An exposed phenylalanine, on a short loop between two strands, marks the binding site on this target, a bacterial Xcc1710-like domain-containing protein. The binder is a 67-residue helical minibinder. All structures here are computed, and every gain or loss in binding is a prediction, with no measurement behind it.

Target sequence: MALIDRYSFGSVTIGGRSYASDLIIYPDKIQEEWWRKEGHRLQTEDIPDVLADPPEILVIGQGDPGRMQIDPRVTEALKQLNVRVLAAPTKKACEEFNRLVEQGKKVIAALHLTC

Starting binder: SREQMRAAARMVLAHYRGMIARNEEITKEDQEQFEDNMHGYRHLPEGKALKRLYAEIIAHRRRMLAQ

Co-folded model of the target and the binder:
Amino acid sequence: MALIDRYSFGSVTIGGRSYASDLIIYPDKIQEEWWRKEGHRLQTEDIPDVLADPPEILVIGQGDPGRMQIDPRVTEALKQLNVRVLAAPTKKACEEFNRLVEQGKKVIAALHLTC
Amino acid sequence: SREQMRAAARMVLAHYRGMIARNEEITKEDQEQFEDNMHGYRHLPEGKALKRLYAEIIAHRRRMLAQ
Repeated sequence: MALIDRYSFGSVTIGGRSYASDLIIYPDKIQEEWWRKEGHRLQTEDIPDVLADPPEILVIGQGDPGRMQIDPRVTEALKQLNVRVLAAPTKKACEEFNRLVEQGKKVIAALHLTC
Repeated sequence: SREQMRAAARMVLAHYRGMIARNEEITKEDQEQFEDNMHGYRHLPEGKALKRLYAEIIAHRRRMLAQ
């Protein structure tokens, strides 16, 4: 599982490759061009694969400066699946993702790269 | 979708234009990541504006390093 090398507004580098779209990092793949039904709000229909095969921890990057809203239904669904949610502005979210991966946790990161 | 990619490109343009206008620091890491954005969006109508802004970012960083 690759670590996040760096993040700046609108771009993230993972395992030496740069991505310019919102994305979800799974243990075995990266979903590029992760667009939400509403660009500044995360809803359950935006993360069907996460809900179908849940991790121990879902890291949510809320953008820069962190304005992406998380619908309460997402939080409740993840709680019912015993998924710990760690939401932060995306730069901090990237740092937390790397820390959790280095600890051997099963982690997924859903990253909003812009505002 | 193409429309969503264009919106993201415009947000990147607005973000860095704002940083320059406010005389905020743009790090070398930020410059390198912007170059990746410029490449990823090069086929969009916003591509030319991103290329022009990249030159402005370089000039901005040179001015701040000279202070």

At the start, the binder's first helix lies against the target's Phe9, Trp35, Thr114 and Cys115. Its second helix makes mostly polar contacts with the target's strands, from Arg6 to Ser18, and reaches Ala20 just beyond them. Each candidate mutates the running best and is compared with it.

S1D/A8G decreases predicted affinity sharply. Binder Ser1 only grazes target Glu33 and Trp35, as Ala8 does Thr114, and the mutant cannot be placed reliably. Aspartate might repel Glu33, or glycine might loosen the first helix, but the effects cannot be separated.

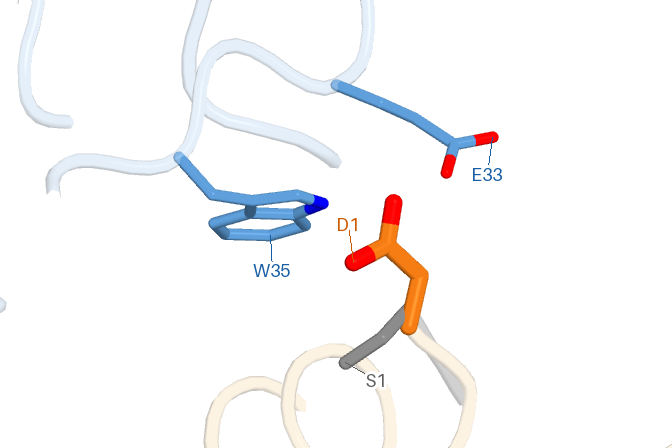
S1D overlaid on the earlier pose near target Glu33 and Trp35, with the old side chain gray, the new one orange and target residues blue. These views use one predicted model apiece and draw its polar contacts as dashes; only those that persist from model to model count as bonds in the text.

Q4A also brings a large decrease in predicted affinity. Gln4, on the first helix, rests against target Trp35. Alanine is probably too short to cover the indole ring, although the mutant's position is too uncertain to confirm this.

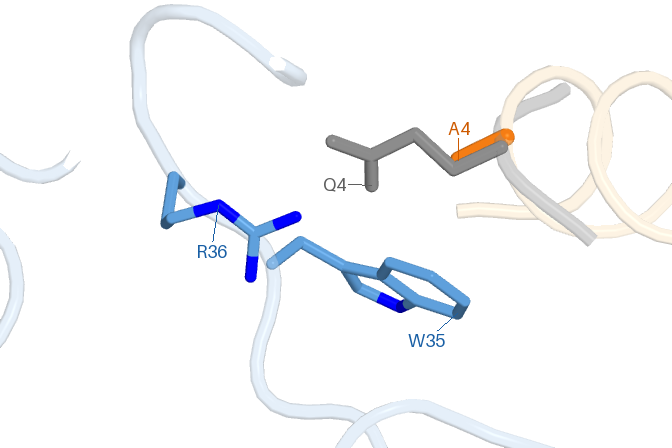
Q4A overlaid on the earlier pose, with target Trp35 and Arg36.

With E29A/Y41N, predicted affinity decreases steeply. On the second helix, Glu29 lies along target Arg6, while Tyr41 touches Ala20 and hydrogen-bonds to its backbone. No dependable binding mode emerges. Both replacements are shorter, and either could fall short of its partner.

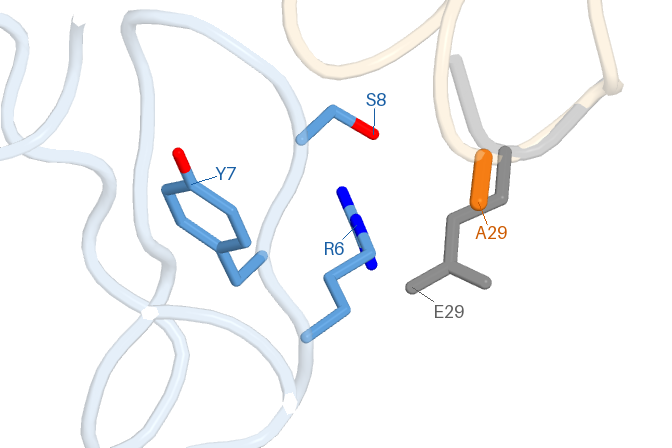
E29A overlaid on the earlier pose, with target Arg6, Tyr7 and Ser8.

V12F causes a major decrease in predicted affinity. Val12 sits on the first helix against target Phe9. Two aromatic rings can pair well, but this mutant has no trustworthy placement, suggesting that the space suits something as compact as valine.

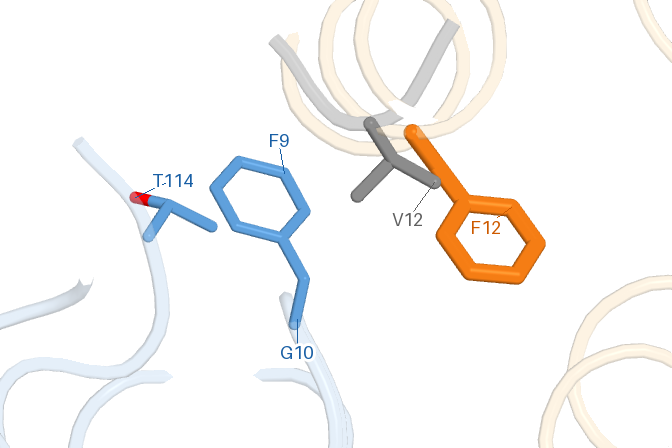
V12F with target Phe9, Gly10 and Thr114.

M11E/E29Q increases predicted affinity greatly and becomes the running best. Glu11 keeps methionine's contacts with target Phe9, Thr114 and Cys115, and adds hydrogen bonds to His40, Thr114 and the Cys115 backbone. Gln29 stays against target Arg6 and gains a hydrogen bond to the Tyr7 backbone, plausibly because an amide can donate where a carboxylate cannot. Elsewhere, binder Ala8 meets Trp35, Asp36 bonds to Ser11, and Gln33 trades its bond to Thr13 for one to Ser8 while easing away from Ser11. Both mutations add polar contacts without giving up packing, and neither can take sole credit.

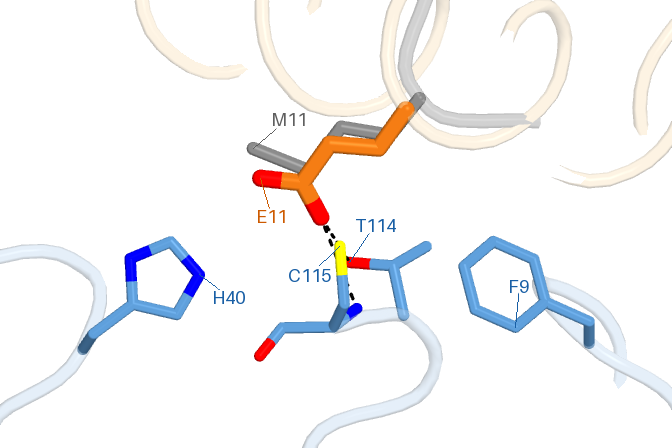
M11E with target Phe9, His40, Thr114 and Cys115.

For Q33K/D36W, the decrease in predicted affinity is large. Gln33 hydrogen-bonds to target Ser8 and Ser11, and Asp36 to Ser11 and Ser18. The mutant's interface is uncertain. Lysine would bring positive charge near target Arg6, and tryptophan would put a bulky ring among small polar residues, so either may be responsible.

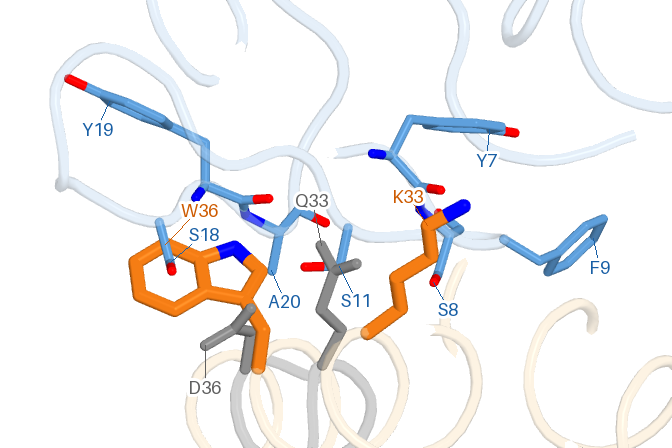
Q33K/D36W overlaid on the earlier pose, with target residues including Ser8, Ser11 and Ser18.

H15Y decreases predicted affinity. Histidine and tyrosine both lean on target Phe9 from the first helix, and the larger ring gains no new partner. The contacts do not explain the loss.

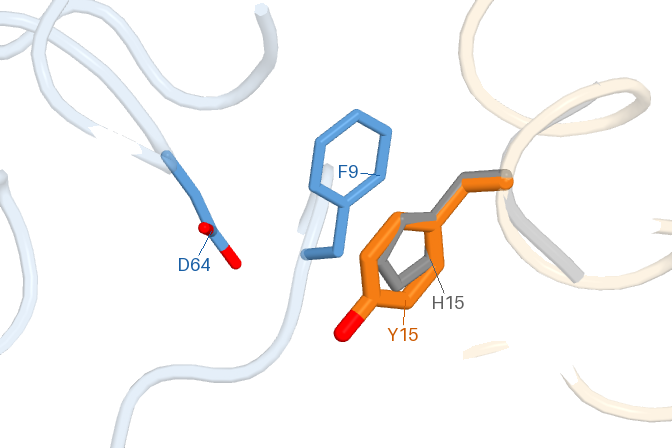
H15Y with target Phe9 and Asp64.

Predicted affinity decreases markedly with E11F. Glu11 combines packing with hydrogen bonds to target His40, Thr114 and Cys115, and the mutant has no reliable fit. Phenylalanine cannot make those bonds, and its rigid ring may be awkward in a space that accommodates flexible methionine or glutamate.

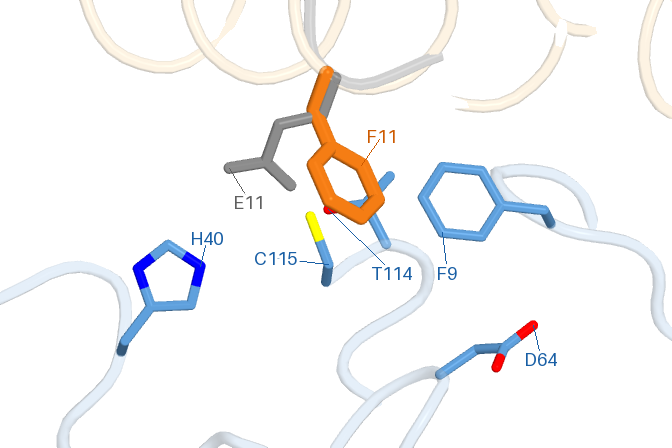
E11F overlaid on the earlier pose, with target Phe9, His40, Thr114 and Cys115.

Q29H produces a steep decrease in predicted affinity. Gln29 runs along target Arg6 to bond with the Tyr7 backbone. Histidine can hydrogen-bond too, but its shorter, stiffer side chain may miss that geometry. The mutant's placement is too doubtful to tell.

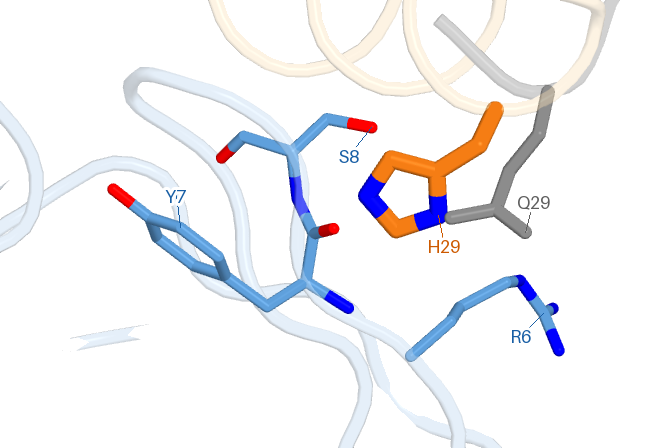
Q29H overlaid on the earlier pose, with target Arg6, Tyr7 and Ser8.

Under Y41F, predicted affinity decreases heavily. The mutation removes only the hydroxyl through which Tyr41 bonds to the backbone of target Ala20, yet the complex can no longer be modelled with confidence. That bond probably helps secure this end of the second helix in the current design.

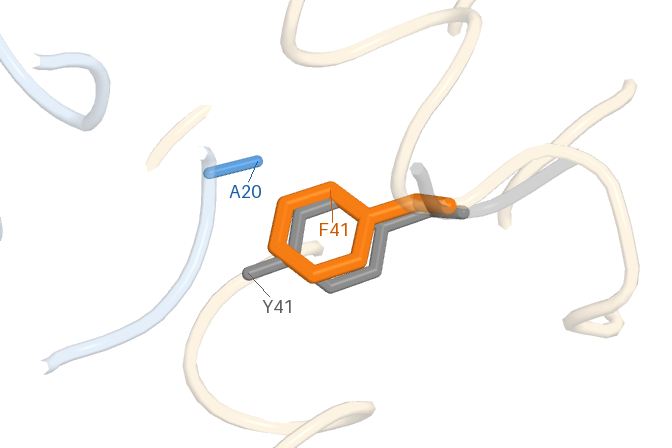
Y41F with target Ala20.

Y16T/D30L leads to a large decrease in predicted affinity. Binder Tyr16 only brushes target Ser8 and Phe9, whereas Asp30 hydrogen-bonds to Ser8. Leucine cannot keep that bond, and losing the tyrosine ring might disturb the binder's own packing. Without a credible model of the complex, the cause stays open.

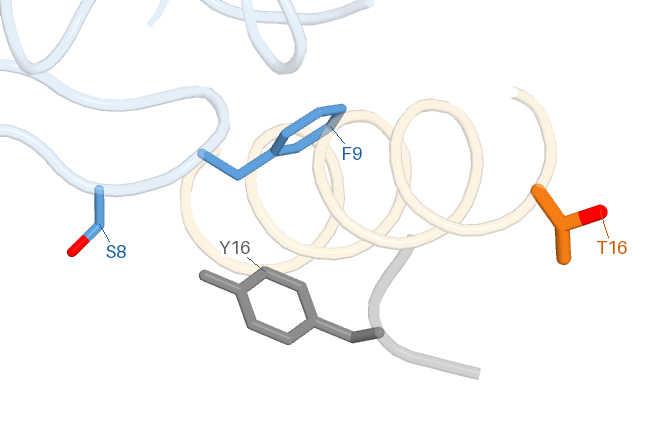
Y16T overlaid on the earlier pose, with target Ser8 and Phe9.

G40Y increases predicted affinity greatly and joins M11E/E29Q in the running best. Gly40, on the second helix, has no lasting contact with the target. Tyrosine reaches across to Ala20, Ser21 and Glu33 and hydrogen-bonds to Glu33, so its ring appears to fill unused space while its hydroxyl finds a carboxylate partner. Neighboring Tyr41 loses its bond to Ala20, a loss the new contacts seem to outweigh.

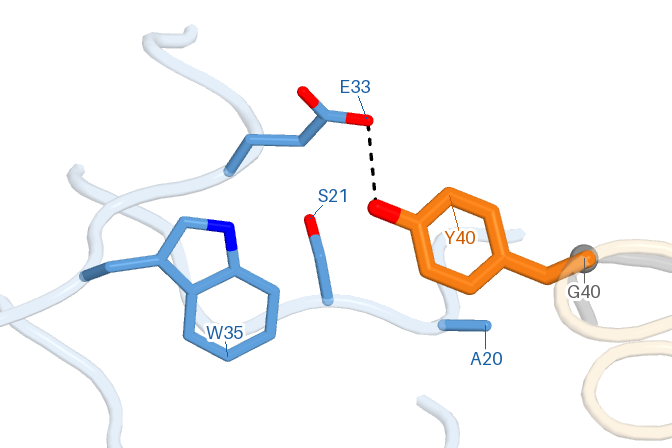
G40Y with target Ala20, Ser21, Glu33 and Trp35.

Q4R leaves predicted affinity essentially unchanged and is not kept. Gln4 by now both touches target Trp35 and bonds to the Arg36 backbone. Arginine preserves these contacts, reaches Glu38 and adds a bond to the Lys37 backbone, to no evident benefit. Taken with Q4A, this suggests that what matters is enough length to lie along Trp35.

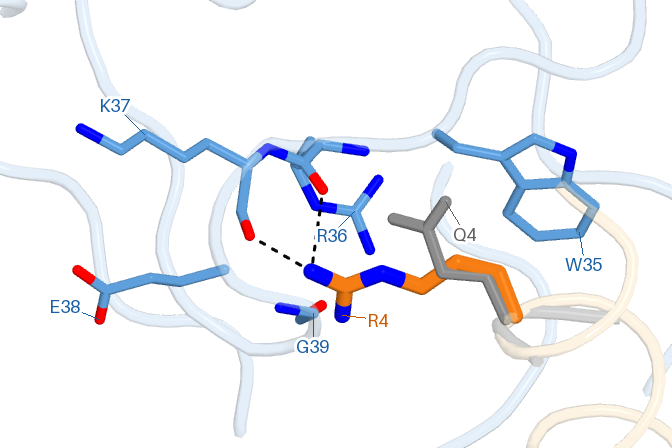
Q4R with target Trp35, Arg36, Lys37 and Glu38.

With A8T, predicted affinity holds steady, and alanine stays. Ala8 touches target Trp35, whereas threonine touches Thr114, and binder Gln33 picks up a bond to the Ser8 backbone. Exchanging one small contact for another seems to be an even trade.

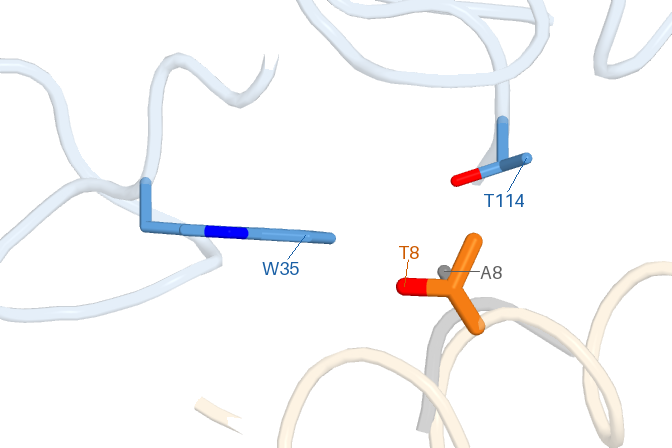
A8T with target Trp35 and Thr114.

Q33Y decreases predicted affinity sharply. Tyrosine still lies against target Arg6, Ser8 and Ser11, but replaces glutamine's hydrogen bonds to the serines with one to Thr13. Binder Gln29 also loses its bond to the Tyr7 backbone, so the ring may be nudging the helix out of position.

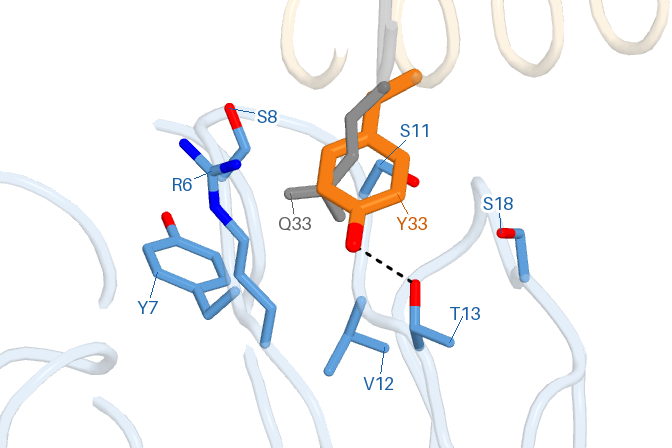
Q33Y with target Arg6, Ser8, Ser11 and Thr13.

Q33G makes no appreciable difference to predicted affinity, and glutamine is retained. Glycine scarcely reaches target Ser8 and Ser11, so glutamine's hydrogen bonds vanish, as does the bond from binder Asp30 to Ser8. These bonds apparently contribute little overall, which points to bulk as the likelier problem with tyrosine.

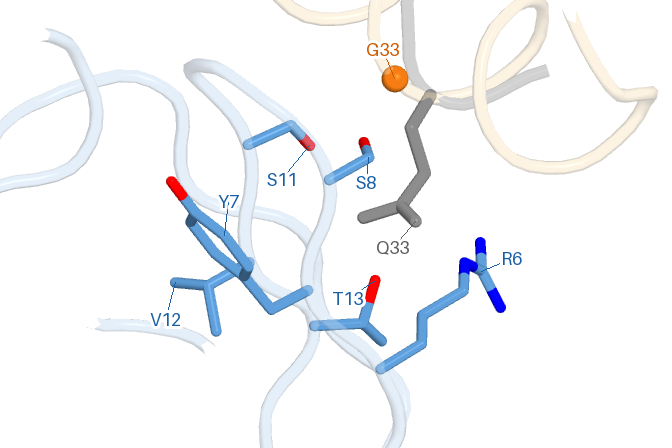
Q33G with target Arg6, Ser8, Ser11 and Thr13.

Y40E results in a large decrease in predicted affinity. Glutamate keeps contact with target Ala20 but gives up tyrosine's packing against Ser21 and Glu33, and puts a negative charge beside Glu33 in place of a hydrogen bond. Binder Tyr41 regains its bond to Ala20, yet this does not compensate. Lost packing and repulsion probably both contribute.

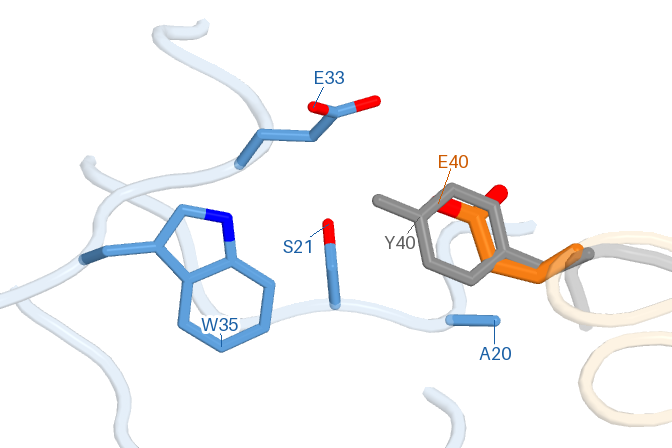
Y40E with target Ala20, Ser21, Glu33 and Trp35.

After R62K, predicted affinity stays about level, and the running best stands. Neither arginine nor lysine engages the target from this spot on the third helix, and the swap preserves the charge.

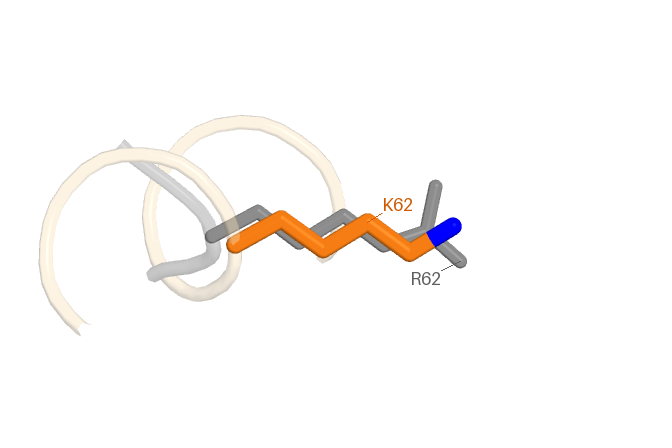
R62K, with no target residue near enough to be drawn.

The best design overall carries M11E/E29Q/G40Y. Its predicted affinity is far higher than that of the starting binder, and its interface is modelled with confidence.

Final binder: SREQMRAAAREVLAHYRGMIARNEEITKQDQEQFEDNMHYYRHLPEGKALKRLYAEIIAHRRRMLAQ

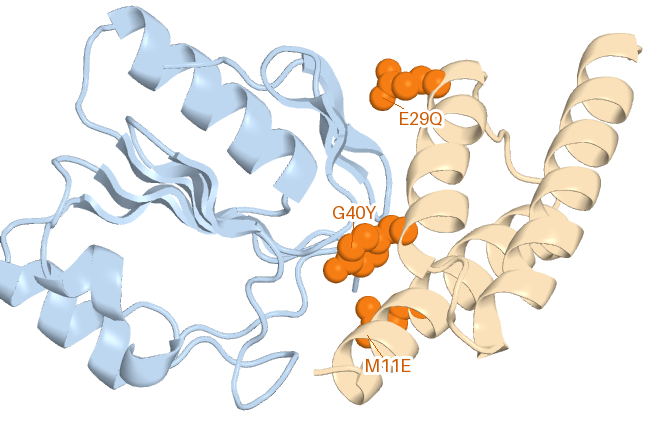
The final complex, with the target pale blue, the binder pale orange and the side chains that differ from the start as orange spheres.

On the binder's first helix, the predictions favor a long polar side chain at position 4, glutamine or arginine, to cover target Trp35, with a small residue at 8. Around target Phe9 they favor compact valine at 12, histidine over tyrosine at 15, and glutamate at 11, which also hydrogen-bonds to Thr114 and the Cys115 backbone.

On the second helix, they favor glutamine at 29 to reach the target's Tyr7 backbone, and tyrosine at 40 to cover Ala20 and Ser21 and bond to Glu33. Tyr41 is worth keeping, though it is tested only before Tyr40 arrives. Asp30 and Asp36 suit the target's serines, but neither is mutated alone, and position 33 accepts glutamine or glycine. The changes to avoid, by these predictions, are large aromatic rings at binder positions 11, 12 and 33, histidine at 29, a short side chain at 4, and a negative charge at 40 facing the target's Glu33.